Q: What surface does this nanobody cover on its target, a DUF7661 domain-containing protein?

Target: MMIFNVFGRLIGVKRSEAGYLLFNVSGAEYKCSRIYDVIIPDFIAEDEIPQWLDDIYHEAATMEYPDVYRVE

Starting nanobody: QVQLQESGGGLVQPGGSLRLSCAASGFTLSGGFMYWVRQAPEKGLEWVSTISGYKGYTYYKDSVKGRFTVSRDNAKNTLYLQMNSLKPEDAAQYYCAKMEAYYDRDDYNFGATFYRGQGTQVTVSS

This is the structural model for those sequences.
Amino acid sequence: MMIFNVFGRLIGVKRSEAGYLLFNVSGAEYKCSRIYDVIIPDFIAEDEIPQWLDDIYHEAATMEYPDVYRVE
Amino acid sequence: QVQLQESGGGLVQPGGSLRLSCAASGFTLSGGFMYWVRQAPEKGLEWVSTISGYKGYTYYKDSVKGRFTVSRDNAKNTLYLQMNSLKPEDAAQYYCAKMEAYYDRDDYNFGATFYRGQGTQVTVSS
């Protein structure tokens, strides 16, 4: 599972046959919970996922945590 | 209320063109992804194209690249799909969709809500 830092919080991403599955990831124990209704189509490349997440969650950006990047 | 209203479908010959429109109300198109998705009889949903609300990046399914163009007019709050060189396999009910992403500060979790219109029919006669 890919792990992204999204404006200071973690999102997990798994590739599936129809696209991607997204998860909130709790930092301390890496507890995962599924994020439903976020649609990343399968024609989106894995290296495009950071800009895709940056775009959809941009309103969560802060001066302290302004970026989205892959951590795993 | 979030509303999406598709229009512009119809009957076209192979090689022809159609322009689909999706009028949005109850939200602005910026800040999230808009989608075109289609469904043919006895088939599942097929994601065709997406355009980001914030940066305006466009993405396409491989089979429609070079033939379809997604765009939006933020002043009219309207999403478009220009479809050229139509093929019989493009015949489907076309839906526009909006994903409304959010961050829940109380739970420190990301989430989303998904909205879809009623669709518009595209028929390509052989």

A: It covers a helical face including W52, D55 and I56, a largely hydrophobic loop stretch from D37 to I44, and a strand patch of V6, R9, I11 and N24. All structures and outcomes here are computed predictions, with no binding measurements behind them. Numbering runs sequentially along each chain, without an antibody scheme, and substitutions are always in the binder.

Q: The first candidate is Y57Q/M99W/Y108D/F110L. What does it replace?

A: Binder Y57 touches target Q51, M99 meets target V38, W52 and I56, and Y108 lies against target R9. Binder F110 nestles among target V6, R9, I11 and Y57, its backbone hydrogen-bonding to N24. Predicted binding is reduced, so the start remains the running best. No reliable pose emerges; reshaping two hydrophobic CDR3 contacts may contribute.

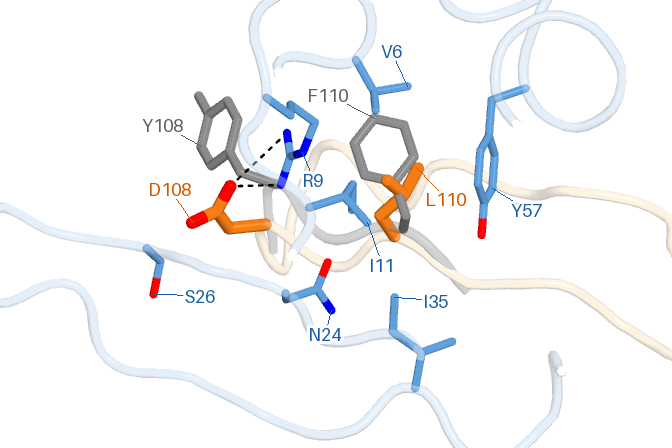
F110L and Y108D near target V6, R9, I11 and Y57, with old side chains gray, new ones orange and target residues blue. Dashes in these pictures mark polar contacts in a single prediction; only those that persist from model to model count as bonds in the text.

Q: What about Y35H/Y57P/N109H/F114P?

A: In CDR1, Y35 rests on target I39 and P41 and hydrogen-bonds to the I39 backbone. Binder Y57 touches target Q51, N109 target N24, and F114 target D37 and I39. This candidate is expected to be a much weaker binder. Its placement is uncertain, though two prolines could plausibly distort the backbone.

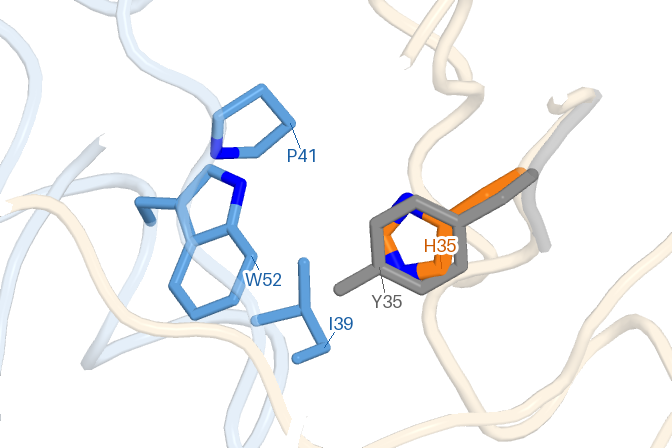
Y35H overlaid on the earlier design's pose, beside target I39, P41 and W52.

Q: And F114Y alone?

A: This adds a hydroxyl to the CDR3 ring lying on target D37 and I39. Predicted binding is reduced. The hydroxyl may be awkward to accommodate, but there is no dependable pose to show why.

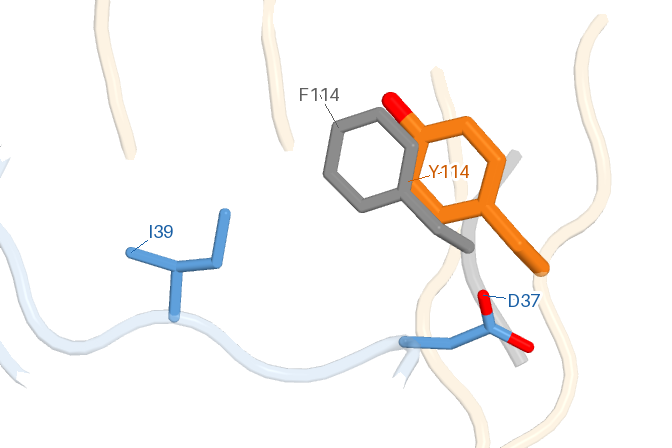
F114Y beside target D37 and I39.

Q: How does G53N/Y57S fare?

A: In CDR2, G53 grazes target D55 and Y57 leans on target Q51. Predicted binding is essentially unchanged, and the start is kept. N53 finds no steady partner, S57 only brushes target D55, and binder Y35 loses its packing on target I39, as K55 does its backbone bond to target D55. The ring at binder position 57 seems dispensable here.

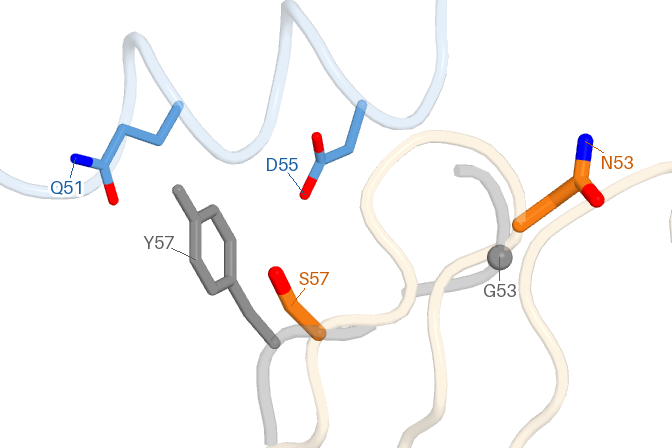
Y57S and G53N with target Q51 and D55.

Q: What happens with Y54E/Y59D?

A: Binder Y54 touches and hydrogen-bonds to target D55 and H58. Binder Y59 spans target F43, I44, E48 and W52 and hydrogen-bonds to Q51. Predicted binding is greatly reduced, with no trustworthy pose. Trading aromatic surface for negative charge near the target's acidic E48 and D55 is a likely cause.

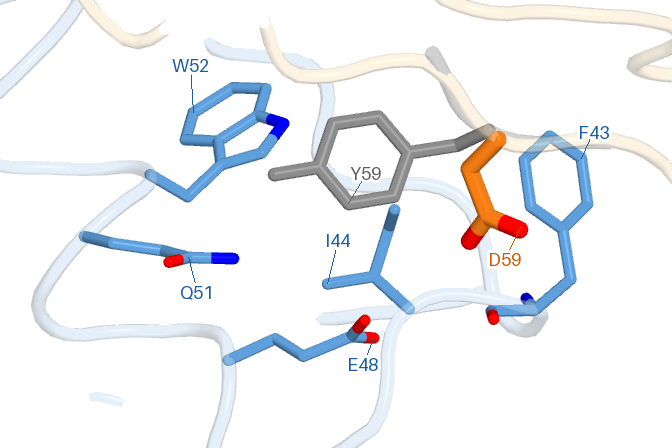
Y59D overlaid on the earlier design's pose, among target F43, I44, E48, Q51 and W52.

Q: What does Y108G do?

A: It removes the CDR3 ring lying against target R9. Predicted binding is improved, making this the running best. G108 only skims target R9 and N24, so added contact doesn't explain the gain. Glycine may let the loop settle more comfortably.

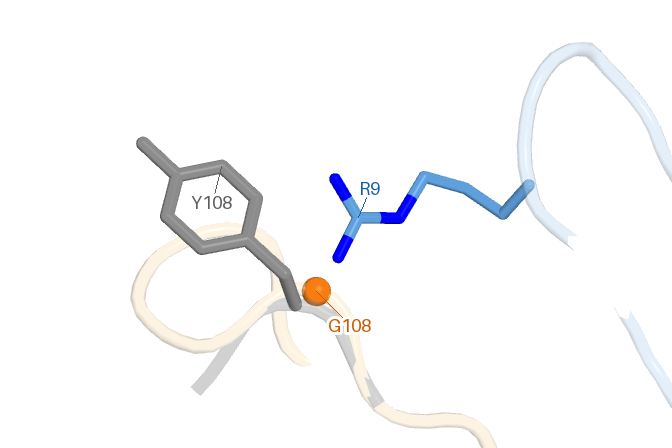
Y108G beside target R9.

Q: With that carried forward, what about Y103F?

A: Binder Y103, also in CDR3, contacts target R9 and A60. Removing its hydroxyl leaves predicted binding about the same, and the substitution isn't kept. F103 has the same partners, suggesting that the ring makes the contact.

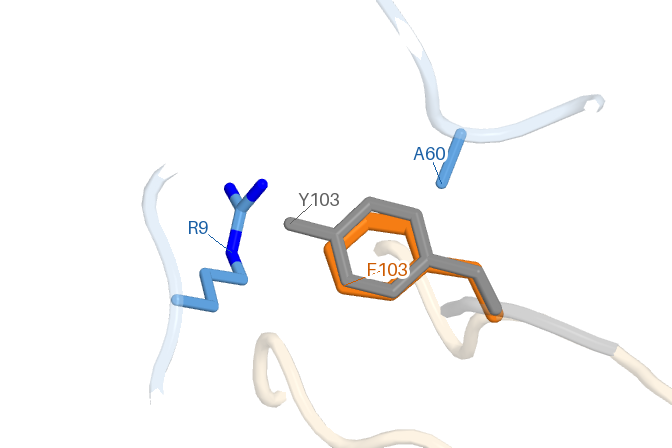
Y103F with target R9 and A60.

Q: And the CDR3 combination M99L/Y103F/N109T/A112G?

A: In the running best, M99 touches target V38 and I56, Y103 target R9 and A60, N109 target N24, and A112 target D37 and V38. The candidate is expected to be a stronger binder, and all four substitutions carry forward.

The first three keep their partners, while G112 only grazes the target loop. Binder W47 gains a hydrogen bond to the target A18 backbone, T50 reaches target F43, and F110 reaches target A60. Binder Y35 lets go of target I39, and F114 eases off target D37. The interface may be reseating, but no single substitution can take the credit.

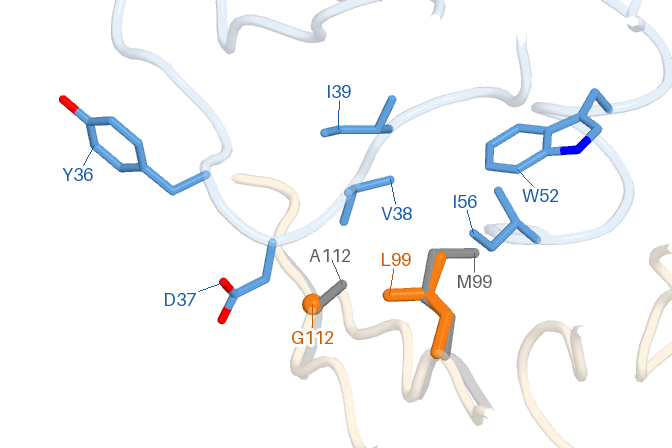
M99L and A112G near target D37, V38, W52 and I56.

Q: What comes of F33Y/S52H/Y57T/F110L?

A: Binder F33 sits against target W52, D55 and I56, and S52 hydrogen-bonds to that D55. Binder Y57 touches target Q51, while F110 covers the strand patch and target Y57 and A60. Predicted binding is sharply reduced, and the binder cannot be placed reliably. Both candidates containing F110L fare poorly, hinting that this ring matters, though neither isolates it.

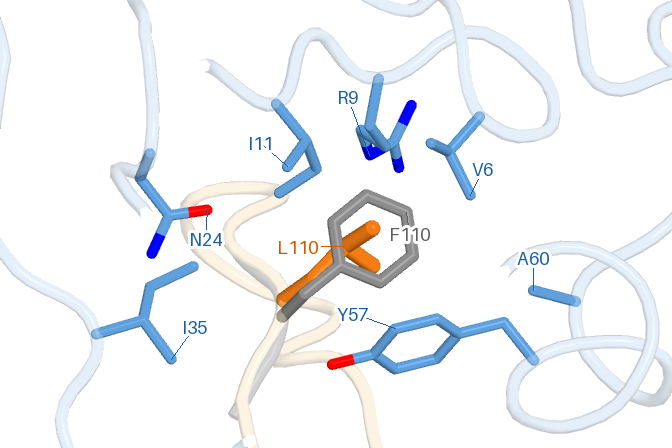
F110L among target V6, R9, I11, N24, Y57 and A60.

Q: G108Y/T109N restores two starting residues. What follows?

A: Binder G108 has only glancing contact with target R9, and T109 rests on target N24. The pair is expected to make a far weaker binder. Y108 regains its packing against target R9 and N109 still meets target N24, but binder F110 loses target A60. Together with the Y108G result, this suggests that tyrosine at 108 hinders the seating of the loop.

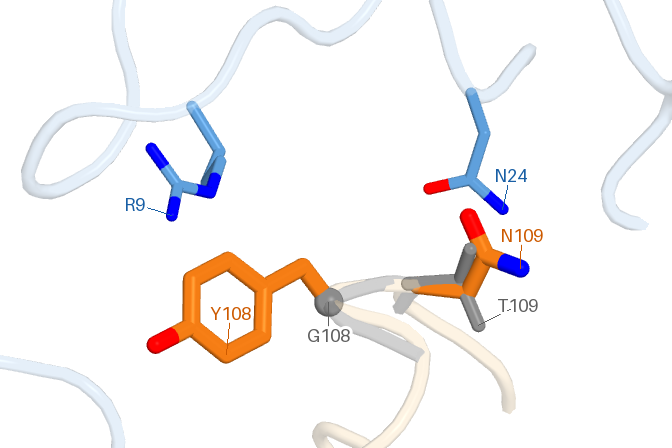
T109N and G108Y beside target R9 and N24.

Q: How about S52G/L99Q/A101G/G112L?

A: Binder S52 bonds to target D55, L99 touches target V38 and I56, A101 meets target I56 and Y57, and G112 skims target I35, D37 and V38. Predicted binding is greatly reduced.

New contacts do form: Q99 hydrogen-bonds to the target I39 backbone, G101 makes a backbone bond with target I56, and L112 presses on target V38 and I56. However, G52 has no stable partner, binder F33 leaves target I56, and binder W47 and K55 lose their bonds to target A18 and D55. Those losses, or a polar amide in hydrophobic surroundings, may outweigh the gains.

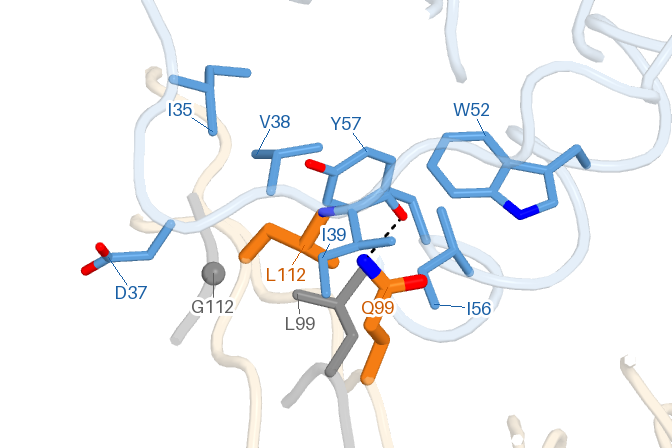
L99Q and G112L near target V38, I39 and I56.

Q: What does F33A change?

A: It strips away the CDR1 ring touching target W52, D55 and I56. Predicted binding is improved, and this becomes the running best. A33 makes only faint contact with target W52 and I56. Binder Y59 picks up target E48, while L99 loses target I56. The ring may have been crowding the helix, keeping its neighbors from their best fit.

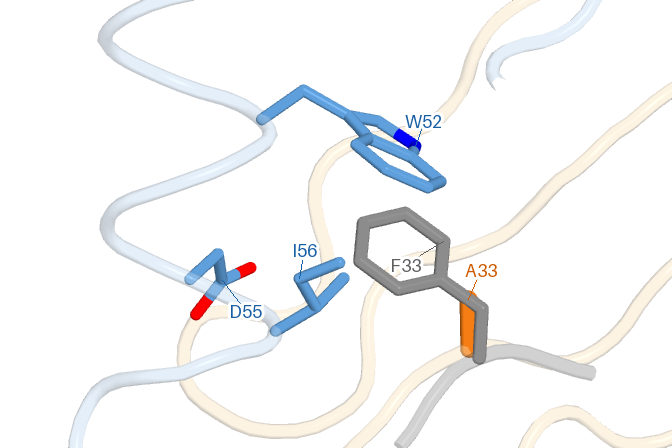
F33A facing target W52, D55 and I56.

Q: And T109Y?

A: Binder T109 lies against target N24. Predicted binding is effectively unchanged, so threonine stays. Tyrosine meets the same residue, suggesting room for a larger side chain but little for it to gain.

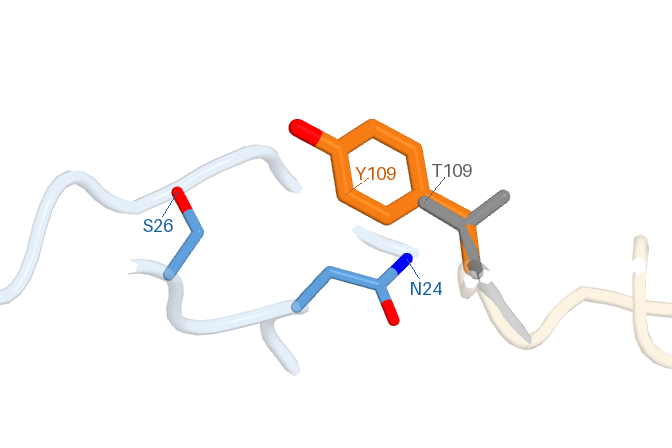
T109Y near target N24 and S26.

Q: Where does Y35G/Y54W/F103W/F114Y lead?

A: At this stage binder Y35 contacts target P41 and W52, Y54 target D55 and H58, and F103 target R9 and A60, while F114 just reaches target D37. A much weaker binder is expected.

W54 keeps both partners and hydrogen-bonds to them, W103 trades target R9 for E59, and Y114 remains marginal. G35 has no lasting contact, and framework W47 loses target I39. A gap left by the Y35 ring is a plausible cause, although F114Y also lowers predicted binding in the starting design.

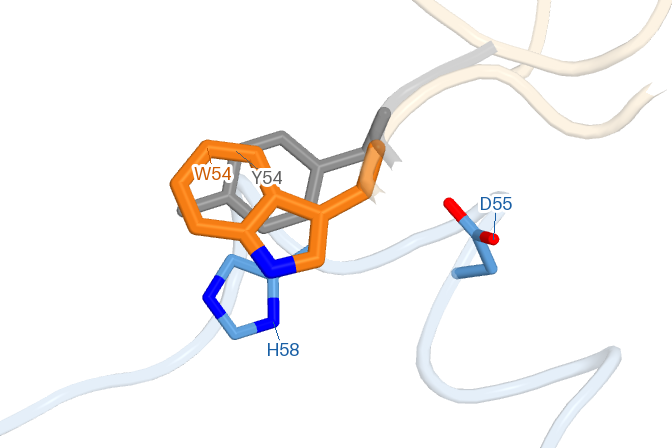
Y54W beside target D55 and H58.

Q: What about A33I/Y54V?

A: Binder A33 lightly brushes target W52 and I56, and Y54 lies on target D55 and H58. Predicted binding is reduced. I33 now packs against target W52 and I56, and binder L99 regains I56, but V54 holds no steady contact. Either renewed bulk at 33 or the missing ring at 54 could be responsible.

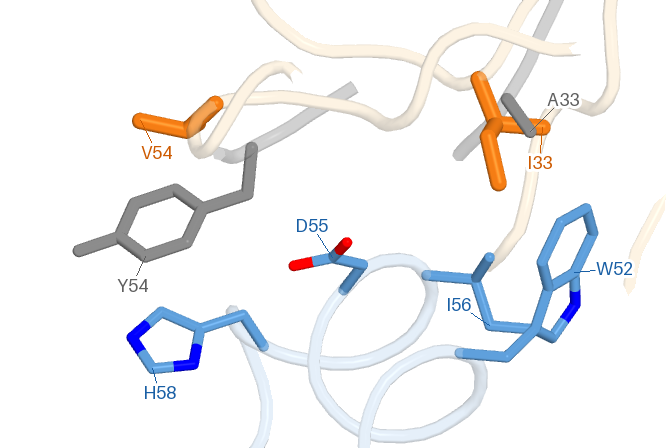
A33I and Y54V with target W52, D55, I56 and H58.

Q: What is the effect of S52L/K55R?

A: Both CDR2 residues touch target D55 and hydrogen-bond to it, K55 through its backbone. Predicted binding is improved, and the pair joins the running best. L52 lies against target W52 and D55, R55 keeps the backbone bond, and binder G53 adds another to D55. Leucine on tryptophan may more than repay the lost serine bond, and arginine may suit the acidic helix, but their effects aren't separated.

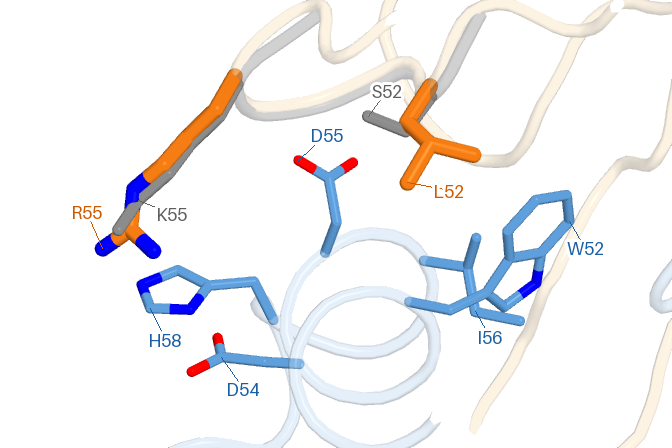
S52L and K55R near target W52, D54 and D55.

Q: Which design comes out best overall?

A: The one carrying F33A/S52L/K55R/M99L/Y103F/Y108G/N109T/A112G. It is expected to be a far stronger binder than the start, and its interface is modelled with confidence.

Final nanobody: QVQLQESGGGLVQPGGSLRLSCAASGFTLSGGAMYWVRQAPEKGLEWVSTILGYRGYTYYKDSVKGRFTVSRDNAKNTLYLQMNSLKPEDAAQYYCAKLEAYFDRDDGTFGGTFYRGQGTQVTVSS

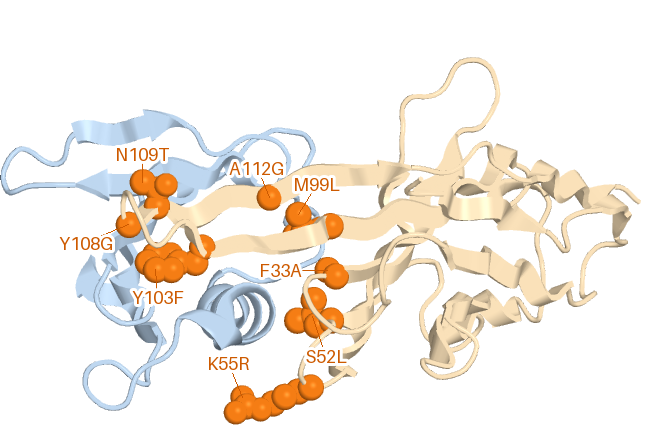
The whole final complex, with the target pale blue, the binder pale orange and side chains that differ from the start as orange spheres.

Q: So what does this target want from a binder?

A: The predictions favor aromatic cover for its hydrophobic surfaces: binder Y35, W47 and Y59 along the target's I39 to I44 stretch, and F110 on the strand patch, though none is varied alone. On the helix they favor binder L52 against target W52, a ring at 54 beside target H58, and CDR2 backbone hydrogen bonds to target D55. In CDR3, the favored design has leucine at 99, alanine at 101 and a ring at 103, while 109 accepts threonine or tyrosine.

The clearest single gains come from small residues, alanine at binder position 33 and glycine at 108, even though each gives up direct contact. The predictions argue against bulk at those positions and against tyrosine at 114. Less certainly, because the evidence comes from combined substitutions, they disfavor acids at 54 and 59, prolines at 57 and 114, glutamine or tryptophan at 99, and replacing Y35 or F110.